The surface this binder covers is a patchwork of helix, strand and loop, where nonpolar side chains lie among charged ones. It belongs to the redox-sensing transcriptional repressor Rex from Treponema, and the design set against it is a helical minibinder of 82 residues. Every structure and binding effect described here is computed, and none comes from a measurement.

The target sequence is: MKKIPEPTRRRLIQVFQFLSGWKKSRITSADISAFLGCKDSLVRRDFSFAGCAPGVSNGYDVESLKNVLASVCGVCPADGNARKKCCIVGLGRLGAALLDDSFFEESGFSVEAGFDSSVNRLEIMRSTFELYPASRIETVVPQRKIEYALLCCAEKEVPLMTERLVRAGVRGIVNYTRAVLNVPASVRVENCSPVTALMNVQG

The starting binder sequence is: SMSMPELNQPMTEEERQEAIRLARQVIAQAEAAGIPEDDDALRYARAALARLERGPGTKRLLHDVRGIYREMQARIRAAARR

Computed backbone of the complex, before any changes:
């Protein structure tokens, strides 16, 4: 597996999303560097890691660039049919909002299961994929070949849910809680708590 | 593909009694095996039993209780092999 440095990967994902709104057939490295707020040389180095063809005098072909970056971002599988499988853990207000299938359309991800500890929430919740008691994570996650989890449970439940997800073999956790996750180095964590994001954007 | 509308249908009285029996068996098996009182599956089974005693639920509740029952049996059997 090729290893792309984490800062490079994050910038490449930003570029991929930027290109989805770009209307012209070509884009210059100056346009990209202005968007990212970084040097043109860094953009070129990032693209070299991704295997992008070098730009020419009038920039990059946008469709060619999107195709390479889609592969890097996992949106366009090489075999053309495998979406990355996810689950949602915790179906309170935030987790329940994520049950809307349209949220993940054309993202390269599909939600295959939801988990919650409440009998009442599980009985009344509506979704297009199956919902399960949270105690069933270690059975269901490997059965459905789920690789990623969106963690939206109460903070007091985080240690137990994290432990179960790791034992179930997830490769990554998107953490919407304020809790700090303790996971092996093999498990990637993206911390997305609104409070943490506010801390980061304040000067 | 799982059909969520089928699980939203009311359970029959026969299905309710099955769910009650299974929930009680999860509790009994967990207690006999020394499963901690704060275990999620045990807590779920107790909450499900209390919910079922108040009246009929949807087929989802029976479906979930069946899953918990099978999983508890497997956990206890795996522990006994050690």
């Amino acid at each position: 597996m090729k290893k792309i440095p984490e800062p490079t990967r994050r910038r490449l994902i930003q570029v991929f999303q930027f290109l989805s709104g770009w209307k012209k057939s070509r884009i210059t490295s100056a346009d990209i560097s202005a968007f990212l707020g970084c040097k043109d040389s860094l953009v070129r180095r990032d693209f070299s890691f991704a295997g992008c063809a070098p730009g020419v005098s009038n920039g990059y072909d946008v469709e060619s660039l999107k195709n390479v970056l889609a592969s890097v971002c996992g949106v366009c599988p090489a075999d053309g049919n495998a979406r990355k499988k996810c689950c949602i853990v915790g179906l309170g207000r935030l987790g329940a909002a994520l049950l809307d299938d349209s949220f993940f359309e054309e993202s390269g991800f599909s939600v295959e299961a939801g988990f919650d500890s409440s009998v009442n929430r599980l009985e009344i919740m509506r979704s297009t994929f199956e919902l399960y008691p949270a105690s069933r994570i270690e059975t269901v996650v490997p059965q459905r070949k789920i690789e990623y989890a969106l963690l939206c449970c109460a903070e007091k439940e985080v240690p137990l849910m994290t432990e179960r997800l790791v034992r179930a073999g997830v490769r990554g956790i998107v953490n919407y809680t304020r809790a700090v996750l303790n996971v092996p180095a093999s498990v990637r964590v993206e911390n997305c708590s609104p409070v943490t994001a506010l801390m980061n954007v304040q000067g | 593909s799982m059909s969520m509308p089928e699980l939203n249908q009311p359970m029959t009285e026969e299905e309710r009694q099955e769910a009650i029996r299974l929930a009680r068996q999860v509790i009994a098996q967990a207690e006999a095996a020394g499963i901690p009182e704060d275990d999620d599956a045990l807590r779920y089974a107790r909450a499900a039993l209390a919910r079922l005693e108040r009246g009929p639920g949807t087929k989802r509740l029976l479906h979930d209780v069946r899953g918990i029952y099978r999983e508890m049996q497997a956990r206890i059997r795996a522990a006994a092999r050690r």

Each mutant is made from the best design so far, the incumbent, and is ranked against it. All mutations are in the binder, and the starting sequence is the first incumbent.

The binder's I68, in helix 4, rests against the target's P133. How would you describe the impact of I68F on binding? Strongly negative, the prediction says. The mutant cannot be placed on the target with confidence, so there are no new contacts to read. A rigid phenyl ring may simply not fit where isoleucine does, and I68 stays.

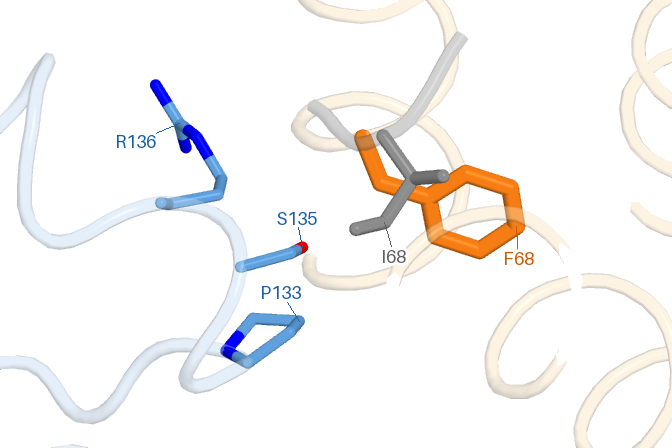
I68F beside target residues P133, S135 and R136, with the old side chain in gray, the new one in orange and the target's residues in blue. In every panel, a dashed line is a polar contact in that particular model; the description keeps to bonds found in a majority of the models.

In helix 1, the binder's N8 lies against the target's R126. Does N8K bring about stronger binding than the incumbent's? No, predicted binding weakens. Lysine puts a positive charge near the positive arginine, and repulsion between them is the likely cost. The incumbent keeps its neutral asparagine.

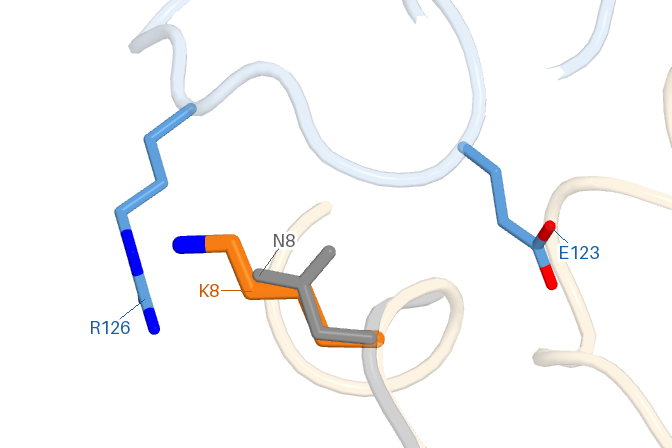
N8K with target residues E123 and R126.

The binder's R51, in helix 3, touches the target's V119 and forms a salt bridge with its E123. Hypothetically, would R51P make this binder worse at binding the target or better? Worse, by prediction, so it is set aside. No reliable arrangement of the complex emerges. Proline lacks the backbone amide hydrogen that a helix relies on, so it may distort helix 3 besides removing the arginine's contacts.

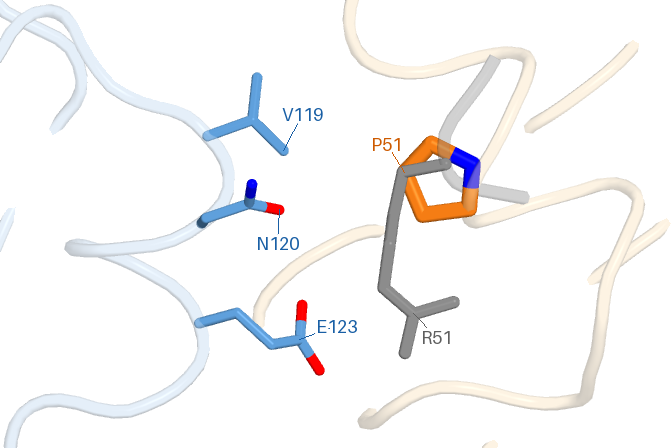
R51P with target residues V119, N120 and E123.

Return to the binder's I68 and its contact with the target's P133. How does I68H compare with the incumbent? It is predicted to underperform by a wide margin, and is dropped. Again the binder has no trustworthy placement. Histidine is more polar than phenylalanine but also carries a flat, rigid ring, which suggests that shape is the shared problem.

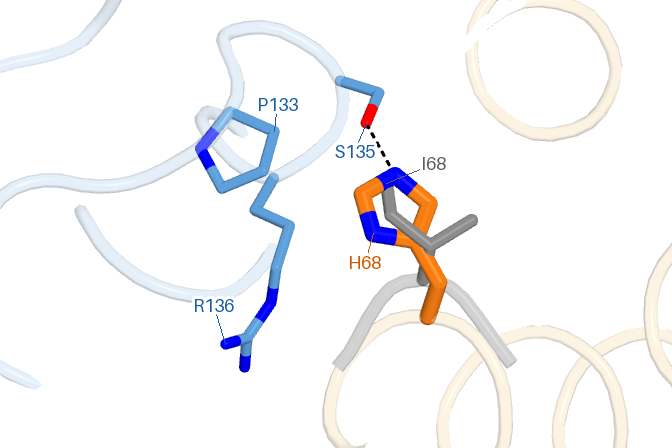
I68H with target residues P133, S135 and R136.

I68S swaps the same isoleucine, still against the target's P133, for a small polar residue. What's the verdict? Unfavourable, with weaker predicted binding, though the fall is smaller than with either ring. Serine gives up P133 and only grazes the target's R136, while the binder's R60 loses its hydrogen bond to the backbone of target L131. Serine is probably too short to fill the space, and isoleucine remains.

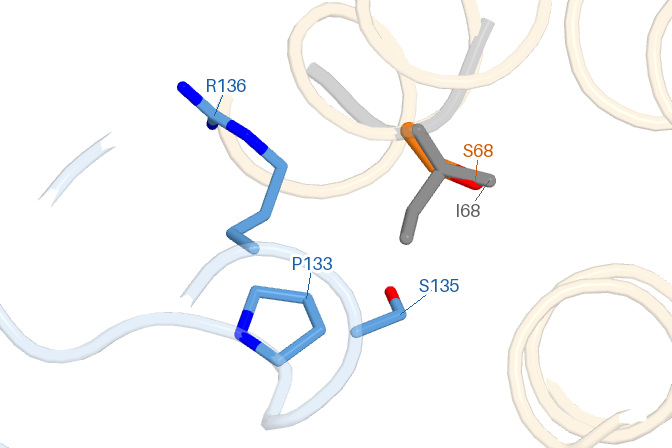
I68S with target residues P133, S135 and R136.

Near the binder's N terminus, M4 of helix 1 leans on the target's loop residues F129 and E130. What impact would you expect from M4I? Positive, according to the prediction. Isoleucine keeps both contacts and adds the target's T128. Its branched side chain is less flexible than methionine and may settle against the loop at less cost. M4I is carried forward in the new incumbent.

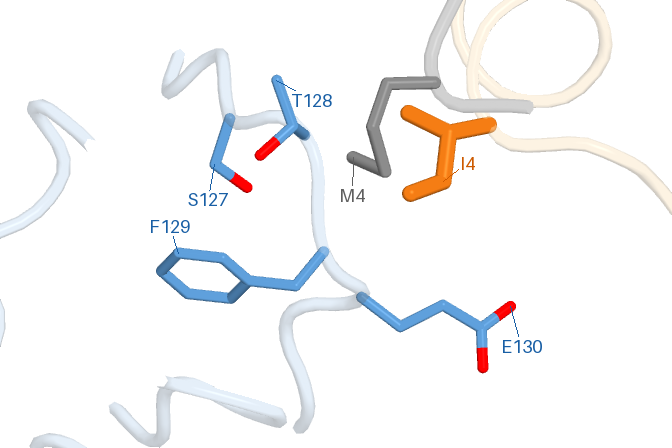
M4I with target residues S127, T128, F129 and E130.

The binder's E71, in helix 4, lies along the target's R136, forms a salt bridge with it and hydrogen-bonds to target T139. Does E71D bring about stronger binding than the incumbent's? Yes, much stronger binding is predicted. Aspartate keeps the salt bridge and hydrogen bond but no longer presses along the arginine. No added contact explains the gain; perhaps the shorter side chain holds the same partners with less strain. E71D joins M4I in the incumbent.

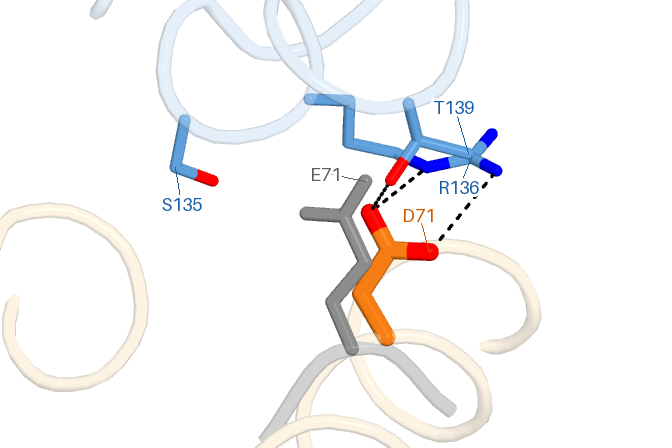
E71D with target residues S135, R136 and T139.

In this incumbent, D40 of helix 3 touches the target's L160 and R164, with a salt bridge to the latter. Would D40E make the binder worse or better? Neither, as computed. Glutamate retains those interactions but also comes near the target's negative E157. The site seems to have room for a longer side chain without rewarding it, so D40 stays.

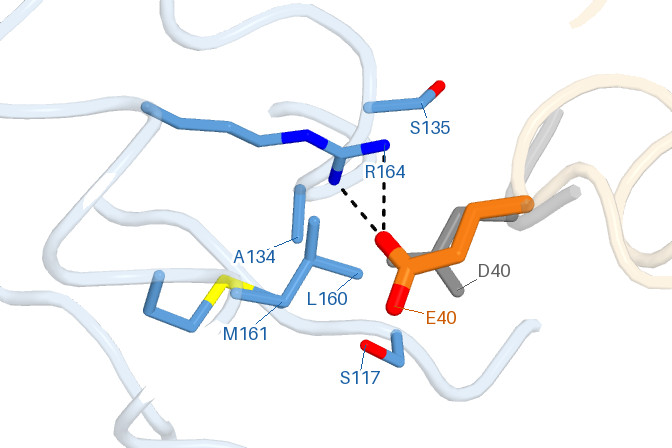
D40E with target residues S117, A134, S135, L160, M161 and R164.

The binder's D71 pairs with the charge of target R136 and hydrogen-bonds to target T139. How does D71A measure up to the incumbent? It is predicted to fall far short. Alanine can make neither interaction and hardly reaches R136. This suggests that a shorter side chain helps here only while it still carries a group that engages those partners. Aspartate is retained.

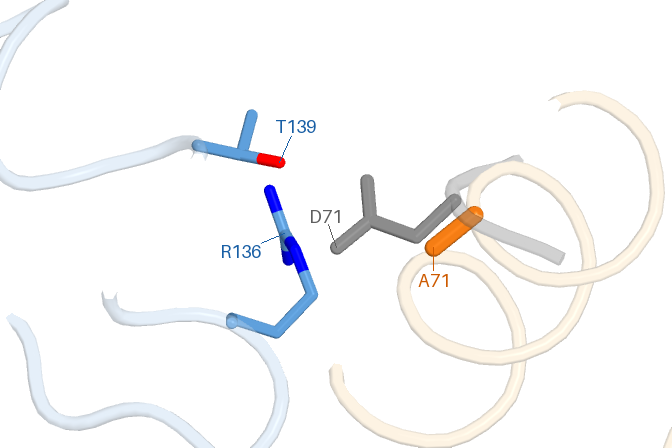
D71A with target residues R136 and T139.

From helix 3, the binder's Y44 spreads across the target's V119, L122 and P133. What's the verdict on Y44V? Unfavourable: modelled binding weakens. Valine reaches only V119, and elsewhere the binder's R51 parts from target V119 and its I68 from target R136. Being hydrophobic is apparently not enough, since spanning this patch seems to take the reach of a large side chain. Tyrosine stays.

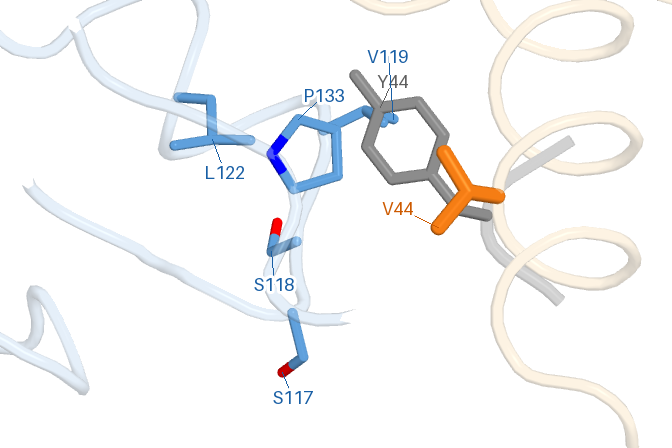
Y44V with target residues S117, S118, V119, L122 and P133.

The binder's G67, in helix 4, only brushes the target's R136. How would you describe the impact of G67S? Strongly negative, in the prediction. Serine makes fuller contact with R136, but the binder's D71 loses its hydrogen bond to target T139, and its I4 loses touch with target E130. Even a small side chain here may push the binder out of position, and the incumbent stands.

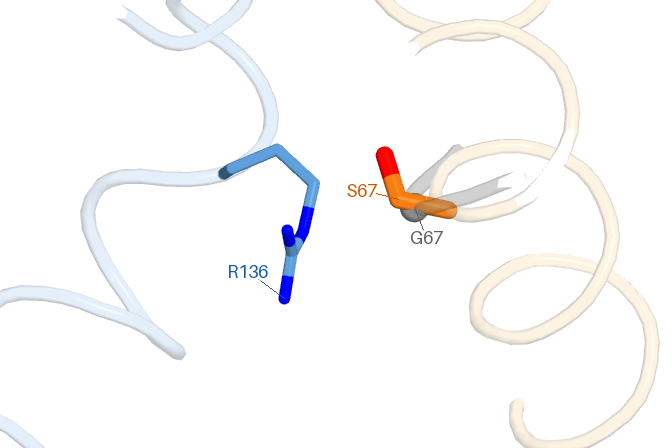
G67S with target residue R136.

Consider again the binder's D40, which meets target L160 and pairs with target R164. Does D40Q strengthen binding? No, predicted binding roughly matches the incumbent's. Glutamine trades the salt bridge for a hydrogen bond to R164 and touches the target's A134, S135 and L160. A negative charge thus appears dispensable when other contacts replace it. With no clear gain, D40 is kept.

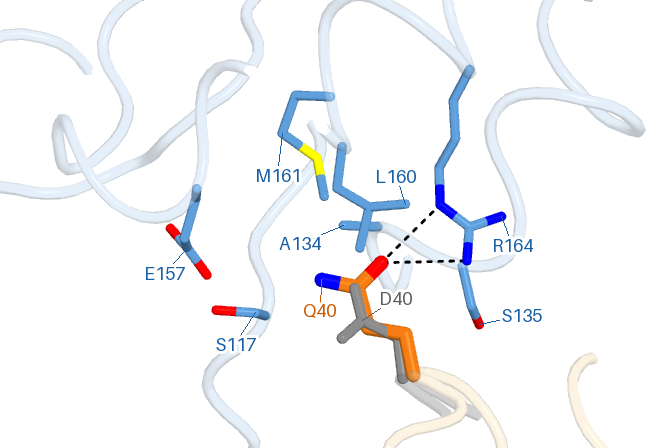
D40Q with target residues including A134, S135, L160 and R164.

G67Y puts a large aromatic residue where the binder's glycine just skims target R136. Hypothetically, is that worse for binding or better? Far worse, by prediction. Tyrosine lies against R136, but the binder's I68 loses that arginine and its D71 again loses the bond to target T139. A small and a large side chain both disrupt this bond, so glycine probably serves by letting helix 4 sit close. It remains in place.

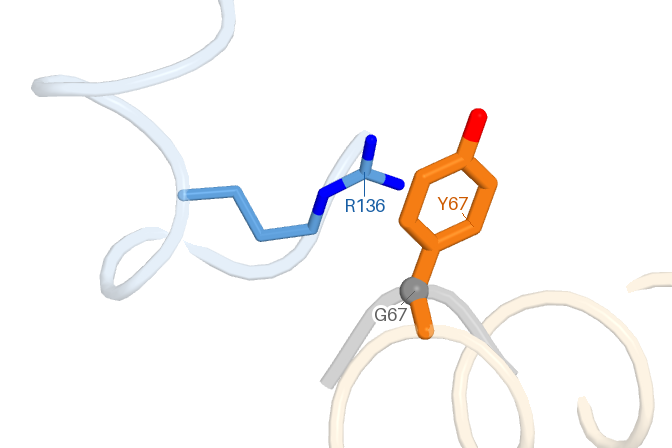
G67Y with target residue R136.

One turn earlier in helix 4, the binder's D64 touches the target's P133. How does D64N compare with the incumbent? It is predicted to outperform it. Asparagine keeps P133 and hydrogen-bonds to the backbone of target L131, plausibly because its amide can donate a hydrogen where aspartate cannot. Elsewhere, the binder's L7 meets target E130, its T58 gains a hydrogen bond to target E123, and its R51 shifts its packing from V119 to E123. D64N is carried forward with M4I and E71D.

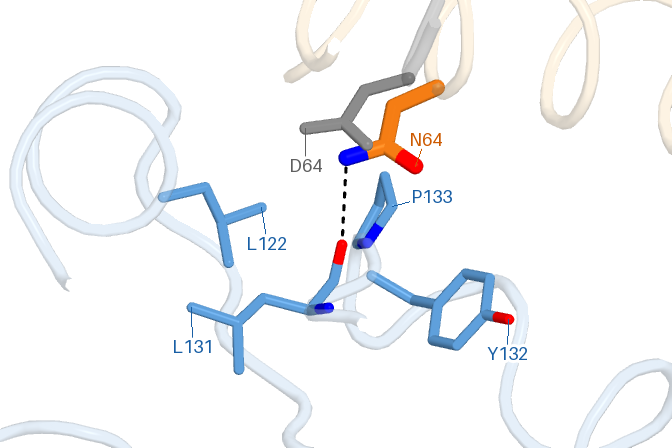
D64N with target residues L122, L131, Y132 and P133.

The binder's I68 now contacts both P133 and R136 of the target. What's the verdict on I68E? Neutral, with predicted binding about unchanged, so isoleucine stays. Glutamate keeps both contacts and hydrogen-bonds to target S135. Meanwhile the binder's Y44 loses target L122, and its R51 returns to V119, giving up the salt bridge and packing with E123. Gains and losses may cancel. Glutamate seems long and flexible enough to fit, although it is tried in a different background from the rings and serine.

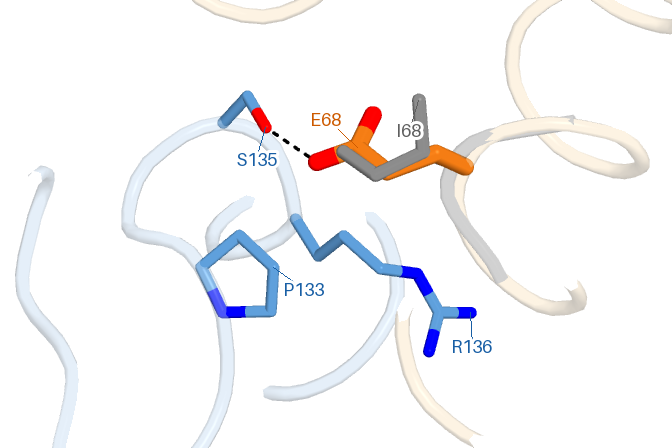
I68E with target residues P133, S135 and R136.

In the incumbent, R51 lies against the target's E123 and forms a salt bridge with it. What impact would R51M have? Negligible, the prediction suggests. Methionine forfeits the charge pair but touches the target's V119, N120 and E123, and this broader packing may compensate. That points to the backbone, more than the lost charge, as the trouble with proline. R51 is kept.

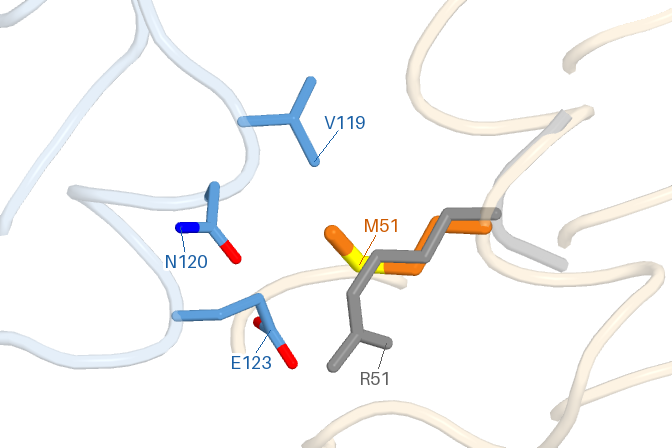
R51M with target residues V119, N120 and E123.

The binder's N8 still sits against the target's R126. Does N8Q bring about stronger binding than the incumbent's? No, the two are predicted to be about level, and N8 stays. Glutamine keeps R126 and hydrogen-bonds to the backbone of target S127, while the binder's R60 gains a bond to the backbone of target M125. The extra bonds bring no clear benefit, perhaps because they only replace bonds to water.

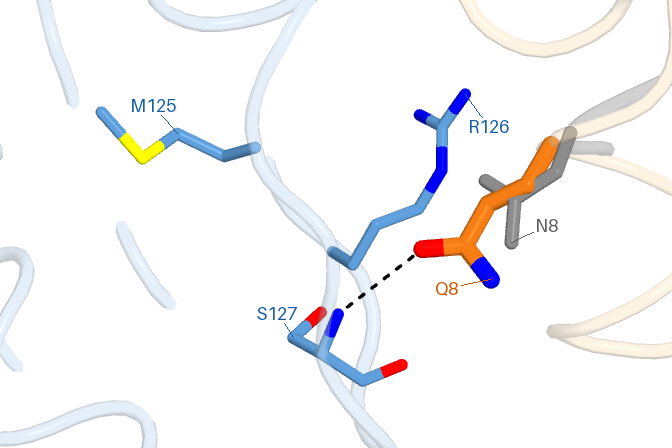
N8Q with target residues M125, R126 and S127.

The best design overall carries M4I, D64N and E71D. It ranks far above the start, and its interface is predicted with confidence.

Its sequence is: SMSIPELNQPMTEEERQEAIRLARQVIAQAEAAGIPEDDDALRYARAALARLERGPGTKRLLHNVRGIYRDMQARIRAAARR

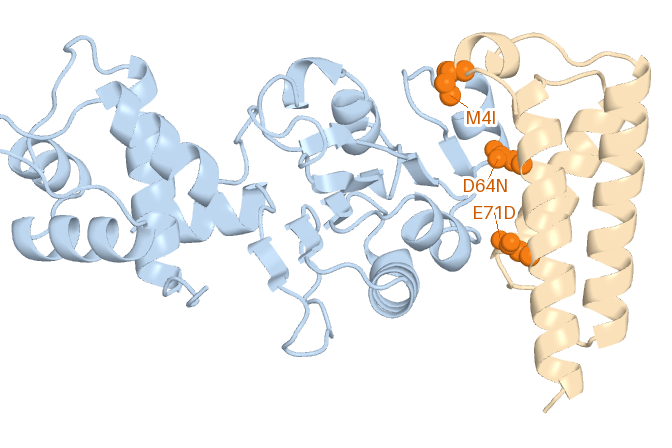
The whole final complex, with the target in pale blue, the binder in pale orange and the side chains that differ from the start as orange spheres.

What, then, does this target want from a binder? The predictions favour a closely fitted helix 4. At binder position 71 they prefer a short acid that engages target R136 and T139, and at 64 a neutral amide that bonds to the backbone of target L131. Position 67 does best as glycine, and 68 suits a medium-sized side chain without a ring, isoleucine or glutamate, against target P133. Beyond that helix, they favour a large side chain such as tyrosine at 44, across the target's V119, L122 and P133, and a branched hydrophobic residue at 4, beside its F129 and E130.

Other binder positions allow more choice: aspartate, glutamate or glutamine at 40, arginine or methionine at 51, and either neutral amide at 8. The predictions argue against rings or a very small residue at 68, adding a side chain at 67, stripping the polar group from 71, shrinking 44, placing proline at 51, and bringing a positive charge from position 8 toward the target's R126.